# Side-chain substitutions in a minibinder against a phosphomevalonate dehydratase small subunit-like protein

A surface of short aliphatic side chains and tyrosines, bordered by charged groups, poses a chemical problem: a binder must cover the nonpolar atoms closely without denying the polar ones water or a partner. Such a site was addressed here on the phosphomevalonate dehydratase small subunit-like domain-containing protein from Thermoprotei, using a 63-residue, three-helix minibinder. Nothing was measured experimentally; all structures and binding effects were computational predictions.

Target sequence (possibly one domain of the protein): MVIKYRIRTIVEGDVEGKGLVINQAVSFLGDLDPKNGVLLGKYLVKDLILFIPYGKGSTVGSYVIYGLKKYGNSPKAIVMSSADAVTITGCILADIPLFDGLPIEFFKKERMIERVRIKDNICEVFE

Starting binder: QKELDEEEARKLLEQLEEILIRKAGGNEVLIKAVKEFINGLETSEELEFMYEGLKEIVEAERQ

Folding the sequences together gives this model.
């Protein structure tokens, strides 16, 4: 089944790949280890399209996101319900495509998505 | 323990802002986010923590 969502493009990039949906706010400083590419102590984010409802916490989080690029562990993109300045700035520094505008209900269950495609302000979710 | 020079820190933040605004490419959403980020750093103790890392970013982008 495919569901199409209209999203807002914040940092451009057409991407396709597997998705990882997180069902809680993420503190990039506290929850992301950029050197090892590990989110929440358990998910390797490299090359995934990462769905996070929203971020929280310190402005240091932008530097932690930049660390993903520095250590070669970048996700293909980040997609949010509502993006914040810390995440936006981190993605600018790291050249990570960033989108928001997904309904909060999308994030209600933590899960893997076998195929996601993002182009022209449309996020297609195949699950 | 080195105390952060306020003049040097201000110049670093100006350089960082310039780089980020250039990367924003005239996109008003990105420019607004960059200005919020820089303003937040300017008024926080986190700048001392991040200073050397931010210096590293600025130097890398100036090449």
């Amino acid at each position: 089944m495919v569901i199409k969502y209209r999203i807002r493009t914040i940092v451009e990039g057409d991407v396709e790949g597997k998705g990882l949906v997180i069902n809680q706010a993420v503190s990039f400083l506290g929850d992301l280890d950029p050197k090892n590419g590990v989110l929440l102590g358990k998910y390797l984010v490299k090359d995934l399209i990462l769905f996070i409802p929203y971020g929280k916490g310190s402005t240091v989080g932008s530097y932690v996101i930049y660390g993903l690029k520095k250590y070669g562990n970048s996700p293909k993109a980040i997609v949010m319900s509502s993006a914040d300045a810390v995440t936006i700035t981190g993605c600018i520094l790291a050249d990570i495509p960033l989108f928001d505008g997904l309904p909060i209900e999308f994030f209600k269950k933590e899960r893997m998505i076998e195929r996601v495609r993002i182009k022209d302000n449309i996020c297609e979710v195949f699950e | 323990q080195k105390e952060l020079d306020e003049e040097e820190a201000r110049k670093l933040l100006e350089q960082l802002e310039e780089i980020l605004i250039r990367k924003a490419g005239g996109n008003e959403v990105l420019i607004k986010a960059v200005k919020e980020f820089i303003n937040g750093l300017e008024t926080s103790e986190e700048l001392e923590f991040m200073y050397e890392g931010l210096k590293e970013i600025v130097e890398a982008e100036r090449q």

Initially, binder helix 1 lay against target T89, I92 and L93, helix 2 spanned target I10, A85, I88 and T59, and helix 3 covered target V60, Y63 and Y66. Each design was made from, and compared with, the best sequence so far, termed the template. Residues belong to the binder unless assigned to the target.

## M50→V

M50→V was predicted to favor binding and entered the template. Like methionine, valine in helix 3 packed against target V60 and Y63. L41 gained contact with target T59, while E46 lost a hydrogen bond to that residue and F49 left target V60. These mixed changes did not explain the improvement.

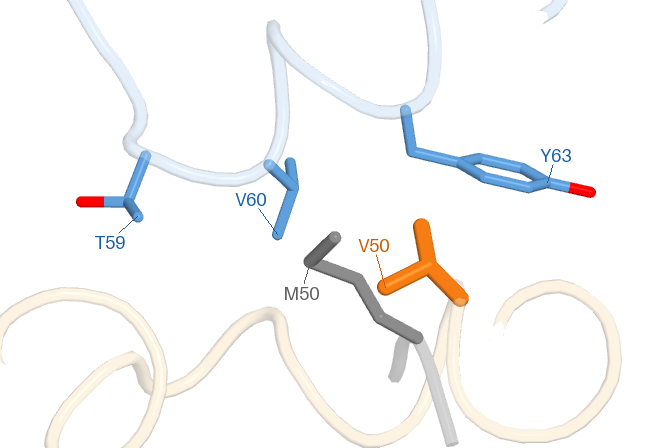
M50→V beside target T59, V60 and Y63, with the old side chain gray, the new one orange and target residues blue. Dashes in these pictures mark polar contacts in a single prediction; only those that persist from model to model count as bonds in the text.

## A33→L

Predicted affinity declined sharply with A33→L, and the template was kept. Alanine in helix 2 had fitted against target A85 and I88, whereas leucine reached only A85, which E36 no longer contacted. A new salt bridge from K23 to target D95 did not compensate. The helices probably approached too closely here to admit a larger side chain.

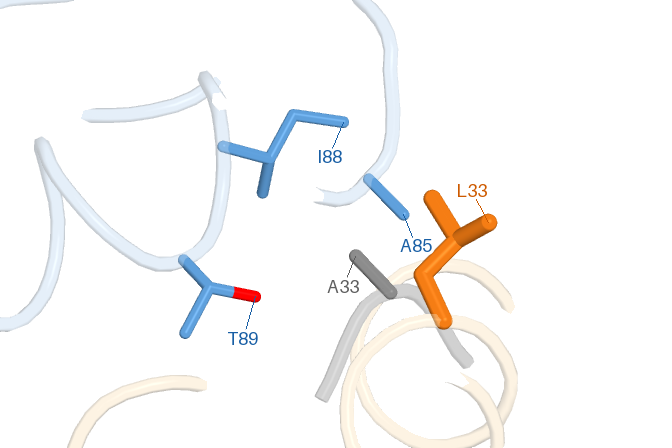
A33→L with target A85, I88 and T89.

## V34→Q and E56→Q

Against the template, V34→Q with E56→Q likely lost heavily on binding, and neither was retained. V34 in helix 2 had grazed target T89 and I92, and E56 in helix 3 had grazed target K70. No reliable bound arrangement was obtained, so the glutamines' contacts were unknown. Added polarity near a nonpolar patch and loss of a complementary charge were both possible causes.

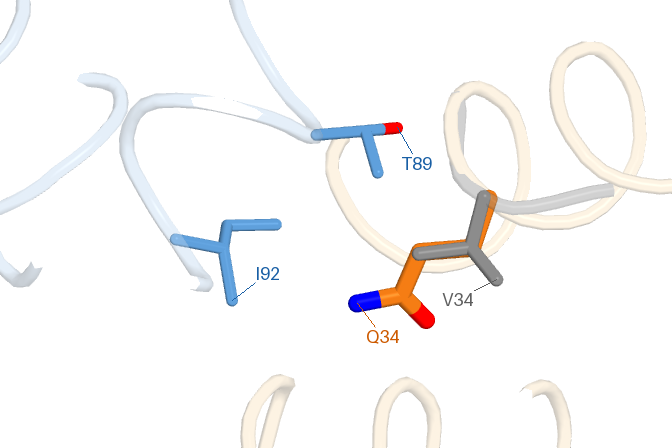
V34→Q with target T89 and I92.

## G53→I and I57→V

Carrying G53→I and I57→V, the binder was predicted to bind worse, and the template stood. In helix 3, isoleucine turned the marginal contact of G53 with target Y63 into packing, while V57 still met target Y63 and Y66. F37 also reached target Y63, but L41 left target T59. Extra bulk at 53 may have shifted the helix, although the substitutions were not separated.

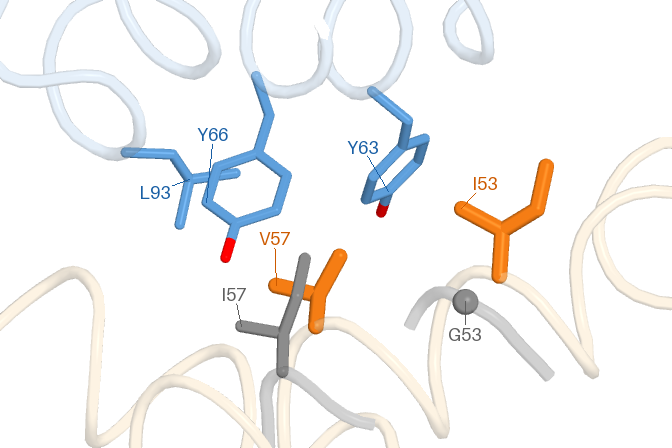
G53→I and I57→V with target Y63, Y66 and L93.

## V29→I and A60→E

Next to the template, the V29→I, A60→E variant was expected to bind better, and both substitutions were carried forward. Position 29 in helix 2 only brushed target R8 before and after. E60 in helix 3 came just within reach of target Y66, where alanine had made no steady contact. Glutamate can accept a hydrogen bond from tyrosine, but such light contacts established neither substitution as the cause.

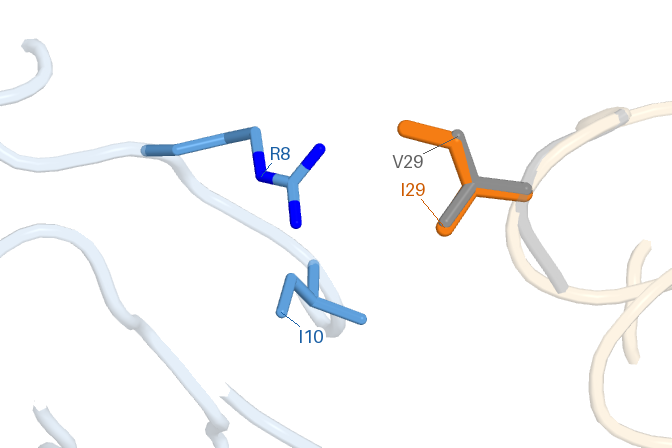
V29→I with target R8 and I10.

## E36→D

E36→D was computed to be unfavorable and was discarded. Glutamate in helix 2 had packed against target A85, which aspartate scarcely reached. As the charge was unchanged, the lost methylene group was the likely reason: even an acidic residue can supply nonpolar contact through its stem.

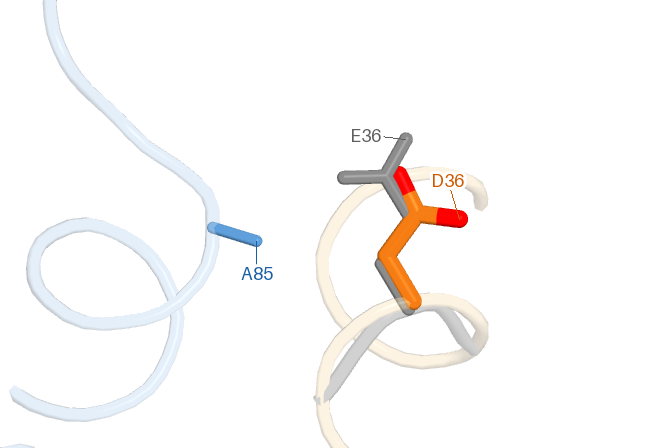
E36→D with target A85.

## E6→D

Predicted affinity with E6→D showed no real departure from the template, which was kept. Neither acid made steady target contact from this position in helix 1, consistent with shortening being harmless away from the interface.

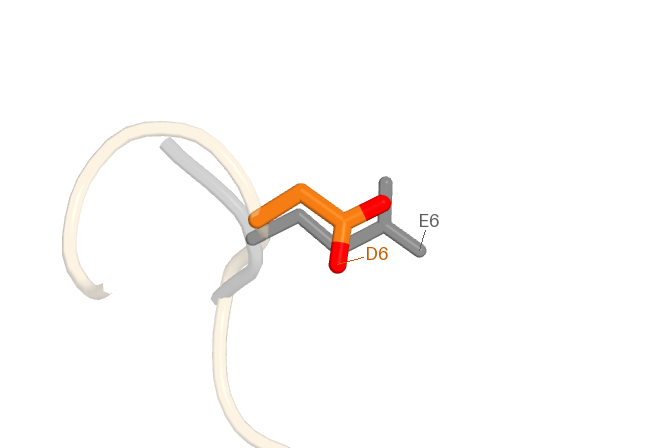
E6→D, with no target residue close enough to be drawn.

## A33→E and V50→I

The combination of A33→E and V50→I likely lost to the template by a wide margin and was dropped. I50 preserved the contacts with target V60 and Y63. E33 still met target A85 and I88, but its backbone hydrogen bond to target T89 disappeared, as did the packing of E36 on target A85. Given the leucine result, crowding at 33, now with a charge, was the stronger suspect.

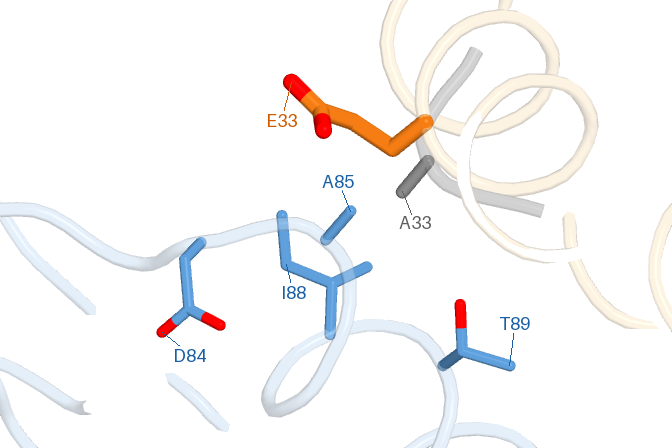
A33→E with target D84, A85, I88 and T89.

## L30→A

With L30→A, the binder was predicted to bind better, and it became the template. Leucine in helix 2 had packed against target I10 and I92; alanine only skimmed these and target I88. Although L20 left target T89, I29 gained packing on target I10, N27 hydrogen-bonded to the backbone of target T9, and K23 formed a salt bridge with target D95. Removing bulk apparently let neighboring residues settle closer.

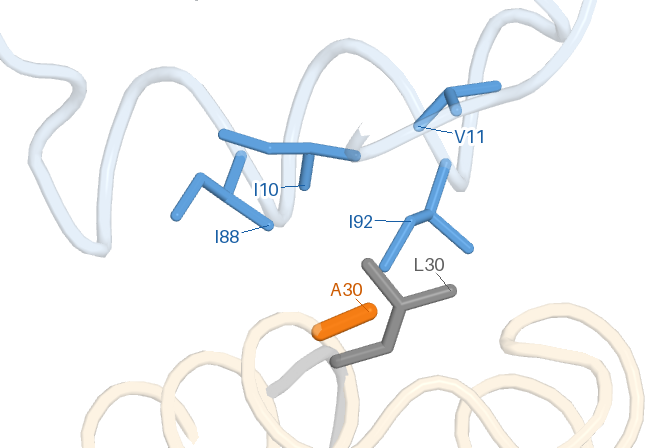
L30→A with target I10, V11, I88 and I92.

## A33→L and I57→Y

The A33→L, I57→Y variant was expected to bind far worse than the template and was set aside. L33 kept contact with target A85 and I88, but I29 left target I10. Y57 retained target Y66 and L93 while losing Y63. Leucine at 33 had already been costly alone, so little could be inferred about the tyrosine.

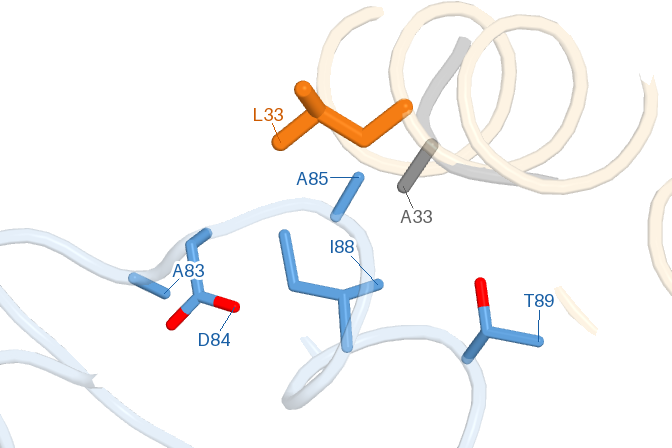
A33→L with target A83, D84, A85, I88 and T89.

## E56→D

E56→D had essentially no predicted effect, and the template was unchanged. Glutamate had only grazed target K70, and the shorter aspartate made no steady contact. This peripheral charge pairing seemed to contribute little.

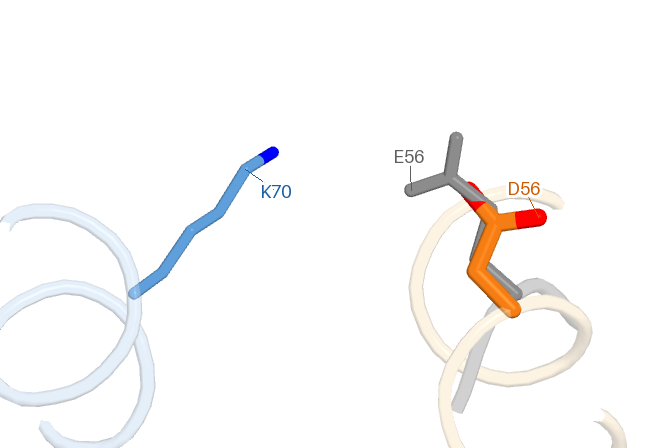
E56→D with target K70.

## E36→R and L54→E

Computed affinity fell steeply with E36→R and L54→E, and neither was adopted. Arginine, like aspartate earlier, largely lost the packing on target A85. E54 in helix 3 pressed against target Y63, which leucine had only brushed, while V50 left target V60 and L41 left target T59. Despite added contacts from L20, K23 and F37, either the charge reversal or a partly buried carboxylate could have been responsible.

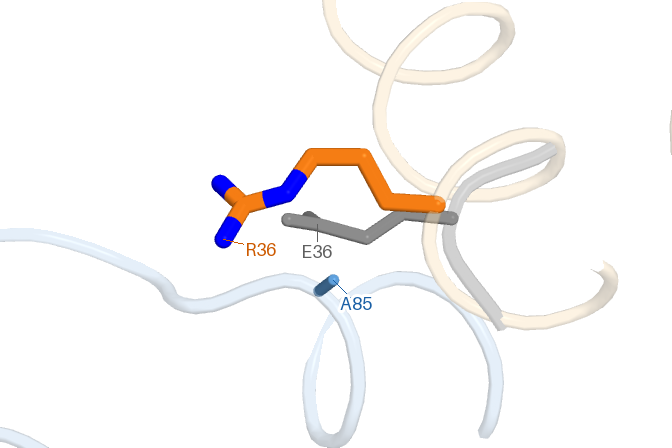
E36→R with target A85.

## A30→N and I57→L

Against the template, A30→N with I57→L likely lost on binding and was not carried forward. N30 hydrogen-bonded to the backbone of target I10 and packed on target I88 and I92, but the contacts of N27 with target T9 and I29 with target I10 vanished. L57 kept target Y66 and L93 but lost Y63. Renewed bulk at 30 may have undone the benefit of alanine, though L57 could also have contributed.

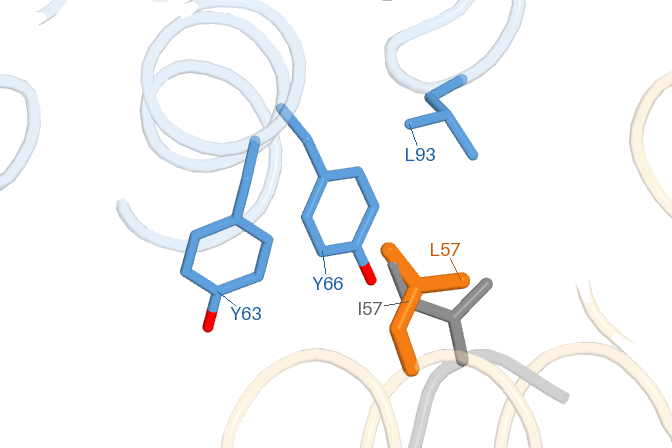
I57→L with target Y63, Y66 and L93.

## I29→E

Carrying I29→E, the binder was predicted to bind much like the template, which retained isoleucine. Packing on target R8 and I10 gave way to glancing contact with target R8 and I88. Attraction to the arginine may have offset the loss, or this edge position may simply have been tolerant.

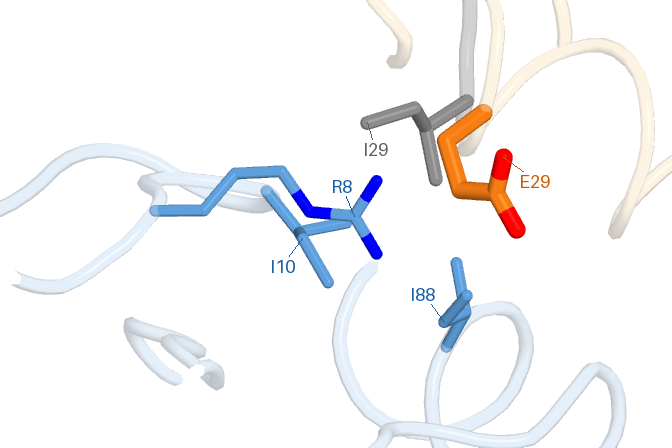
I29→E with target R8, I10 and I88.

## L16→F and K23→P

The L16→F, K23→P variant was expected to bind far worse, leaving the template in place. In helix 1, F16 packed on target L93, which leucine had scarcely reached. P23, however, lost both the packing on target I92 and the salt bridge to target D95. Proline also lacks the amide hydrogen used in helical bonding, making it the likelier, though unisolated, cause.

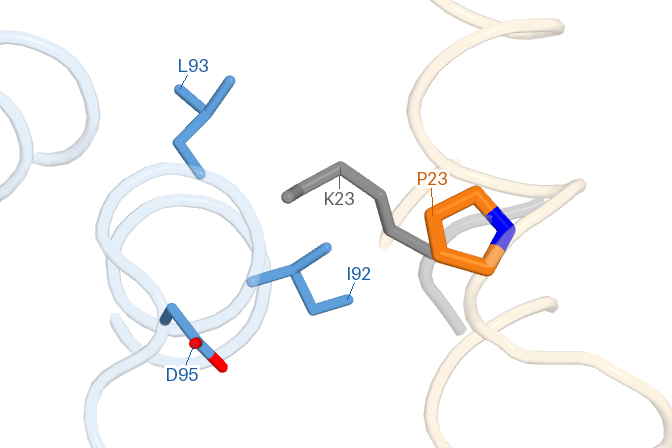
K23→P with target I92, L93 and D95.

## L20→A and E46→D

L20→A with E46→D was predicted to be favorable, and the pair entered the template. A20 in helix 1 gave up most of the packing on target I92 and L93, but L16 and K23 now packed on target L93. D46 in helix 3 hydrogen-bonded to target T59 instead of S58 and stayed against target V60. F37 gained target V86, while I29 and L41 lost packing. Either shortening might have allowed a closer fit.

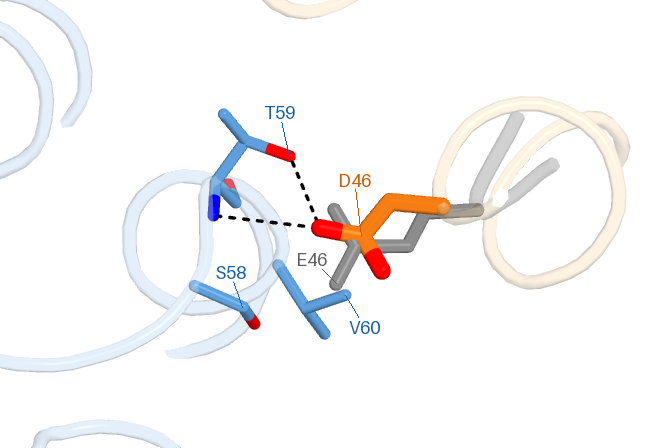
E46→D with target S58, T59 and V60.

## G53→N and I57→V

Predicted affinity declined with G53→N and I57→V, so the template was kept. N53, V57, F49 and L54 all gained packing on target Y63. However, D46 lost its hydrogen bond to target T59, and both D46 and V50 left target V60. As with isoleucine, a side chain at 53 seemed to add tyrosine contact at the expense of the fit elsewhere.

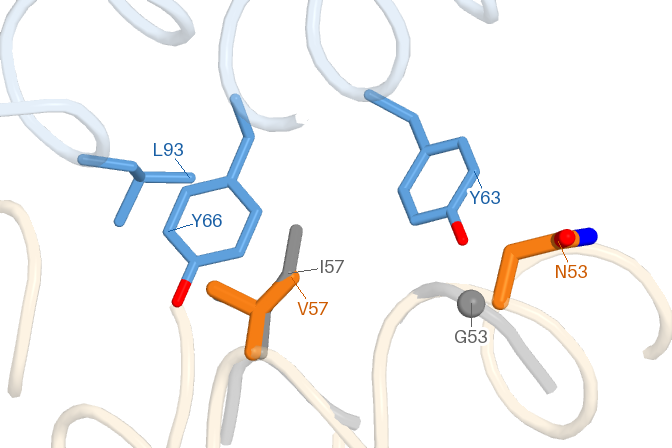
G53→N and I57→V with target Y63, Y66 and L93.

## G40→Q and I57→V

Against the template, G40→Q with I57→V likely won on binding, and both were adopted. Q40 in helix 2 lightly touched target T59, A85 and V86, where glycine had made no steady contact, and may also have stabilized the helix. V57 exchanged target L93 for Y63 and kept Y66. The credit could not be divided, but valine's tolerance here pointed to position 53 in the earlier losses.

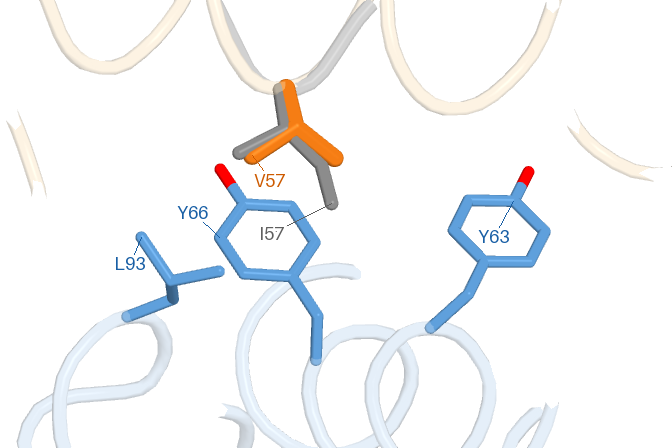
I57→V with target Y63, Y66 and L93.

## K2→R and V50→M

With K2→R and V50→M, the binder was predicted to bind like the template, which was retained. Position 2, in the N-terminal loop, made no steady target contact as either residue. M50 added target T59 and Y63 to the contact with V60, without evident benefit. The earlier advantage of valine therefore appeared to depend on the surrounding sequence.

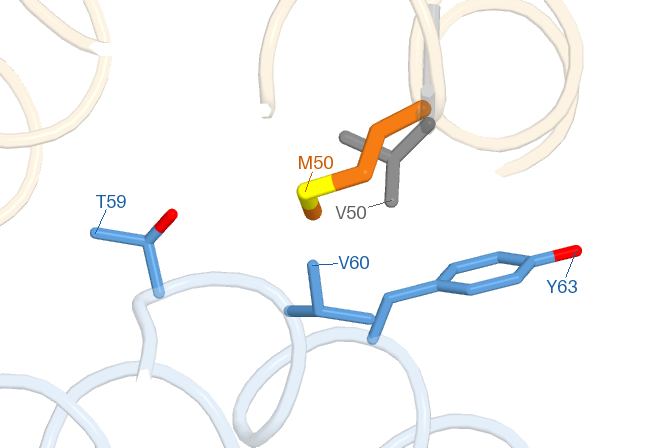
V50→M with target T59, V60 and Y63.

## Final design and preferences of the site

The best design combined L20→A, V29→I, L30→A, G40→Q, E46→D, M50→V, I57→V and A60→E. It was predicted to bind far better than the starting binder, with a confidently modelled interface.

Final binder: QKELDEEEARKLLEQLEEIAIRKAGGNEIAIKAVKEFINQLETSEDLEFVYEGLKEVVEEERQ

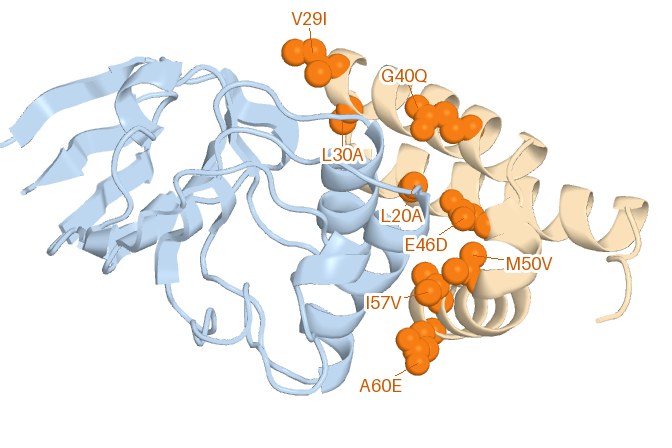
The final complex, with the target pale blue, the binder pale orange and side chains that differ from the start shown as orange spheres.

The predictions favored a close nonpolar fit. F37, never substituted, covered target T59, S62, A85, V86 and T89, while A33 and the stem of E36 met target A85. F49 and valine or methionine at 50 covered target V60, V57 lay against target Y63 and Y66, and L16 met target L93. Alanine was preferred at 30 and 33 and, on evidence from paired substitutions, alanine at 20 and glycine at 53.

Polar partners were favored around the rim: K23 packed on target I92 and L93 and paired with D95, N27 bonded to the backbone of target T9, and D46 bonded to target T59. E60 and E61 hydrogen-bonded to target Y66, with E61 also pairing with target K69. Positions 2, 6 and 29 tolerated the changes tried, as did 56 when it stayed acidic.

The predictions argued against enlarging position 33 or shortening E36 and, less directly, against bulk at 53, proline at 23 and charge at 54. Overall, they favored small side chains that let the helices seat closely over larger ones that merely added local contact.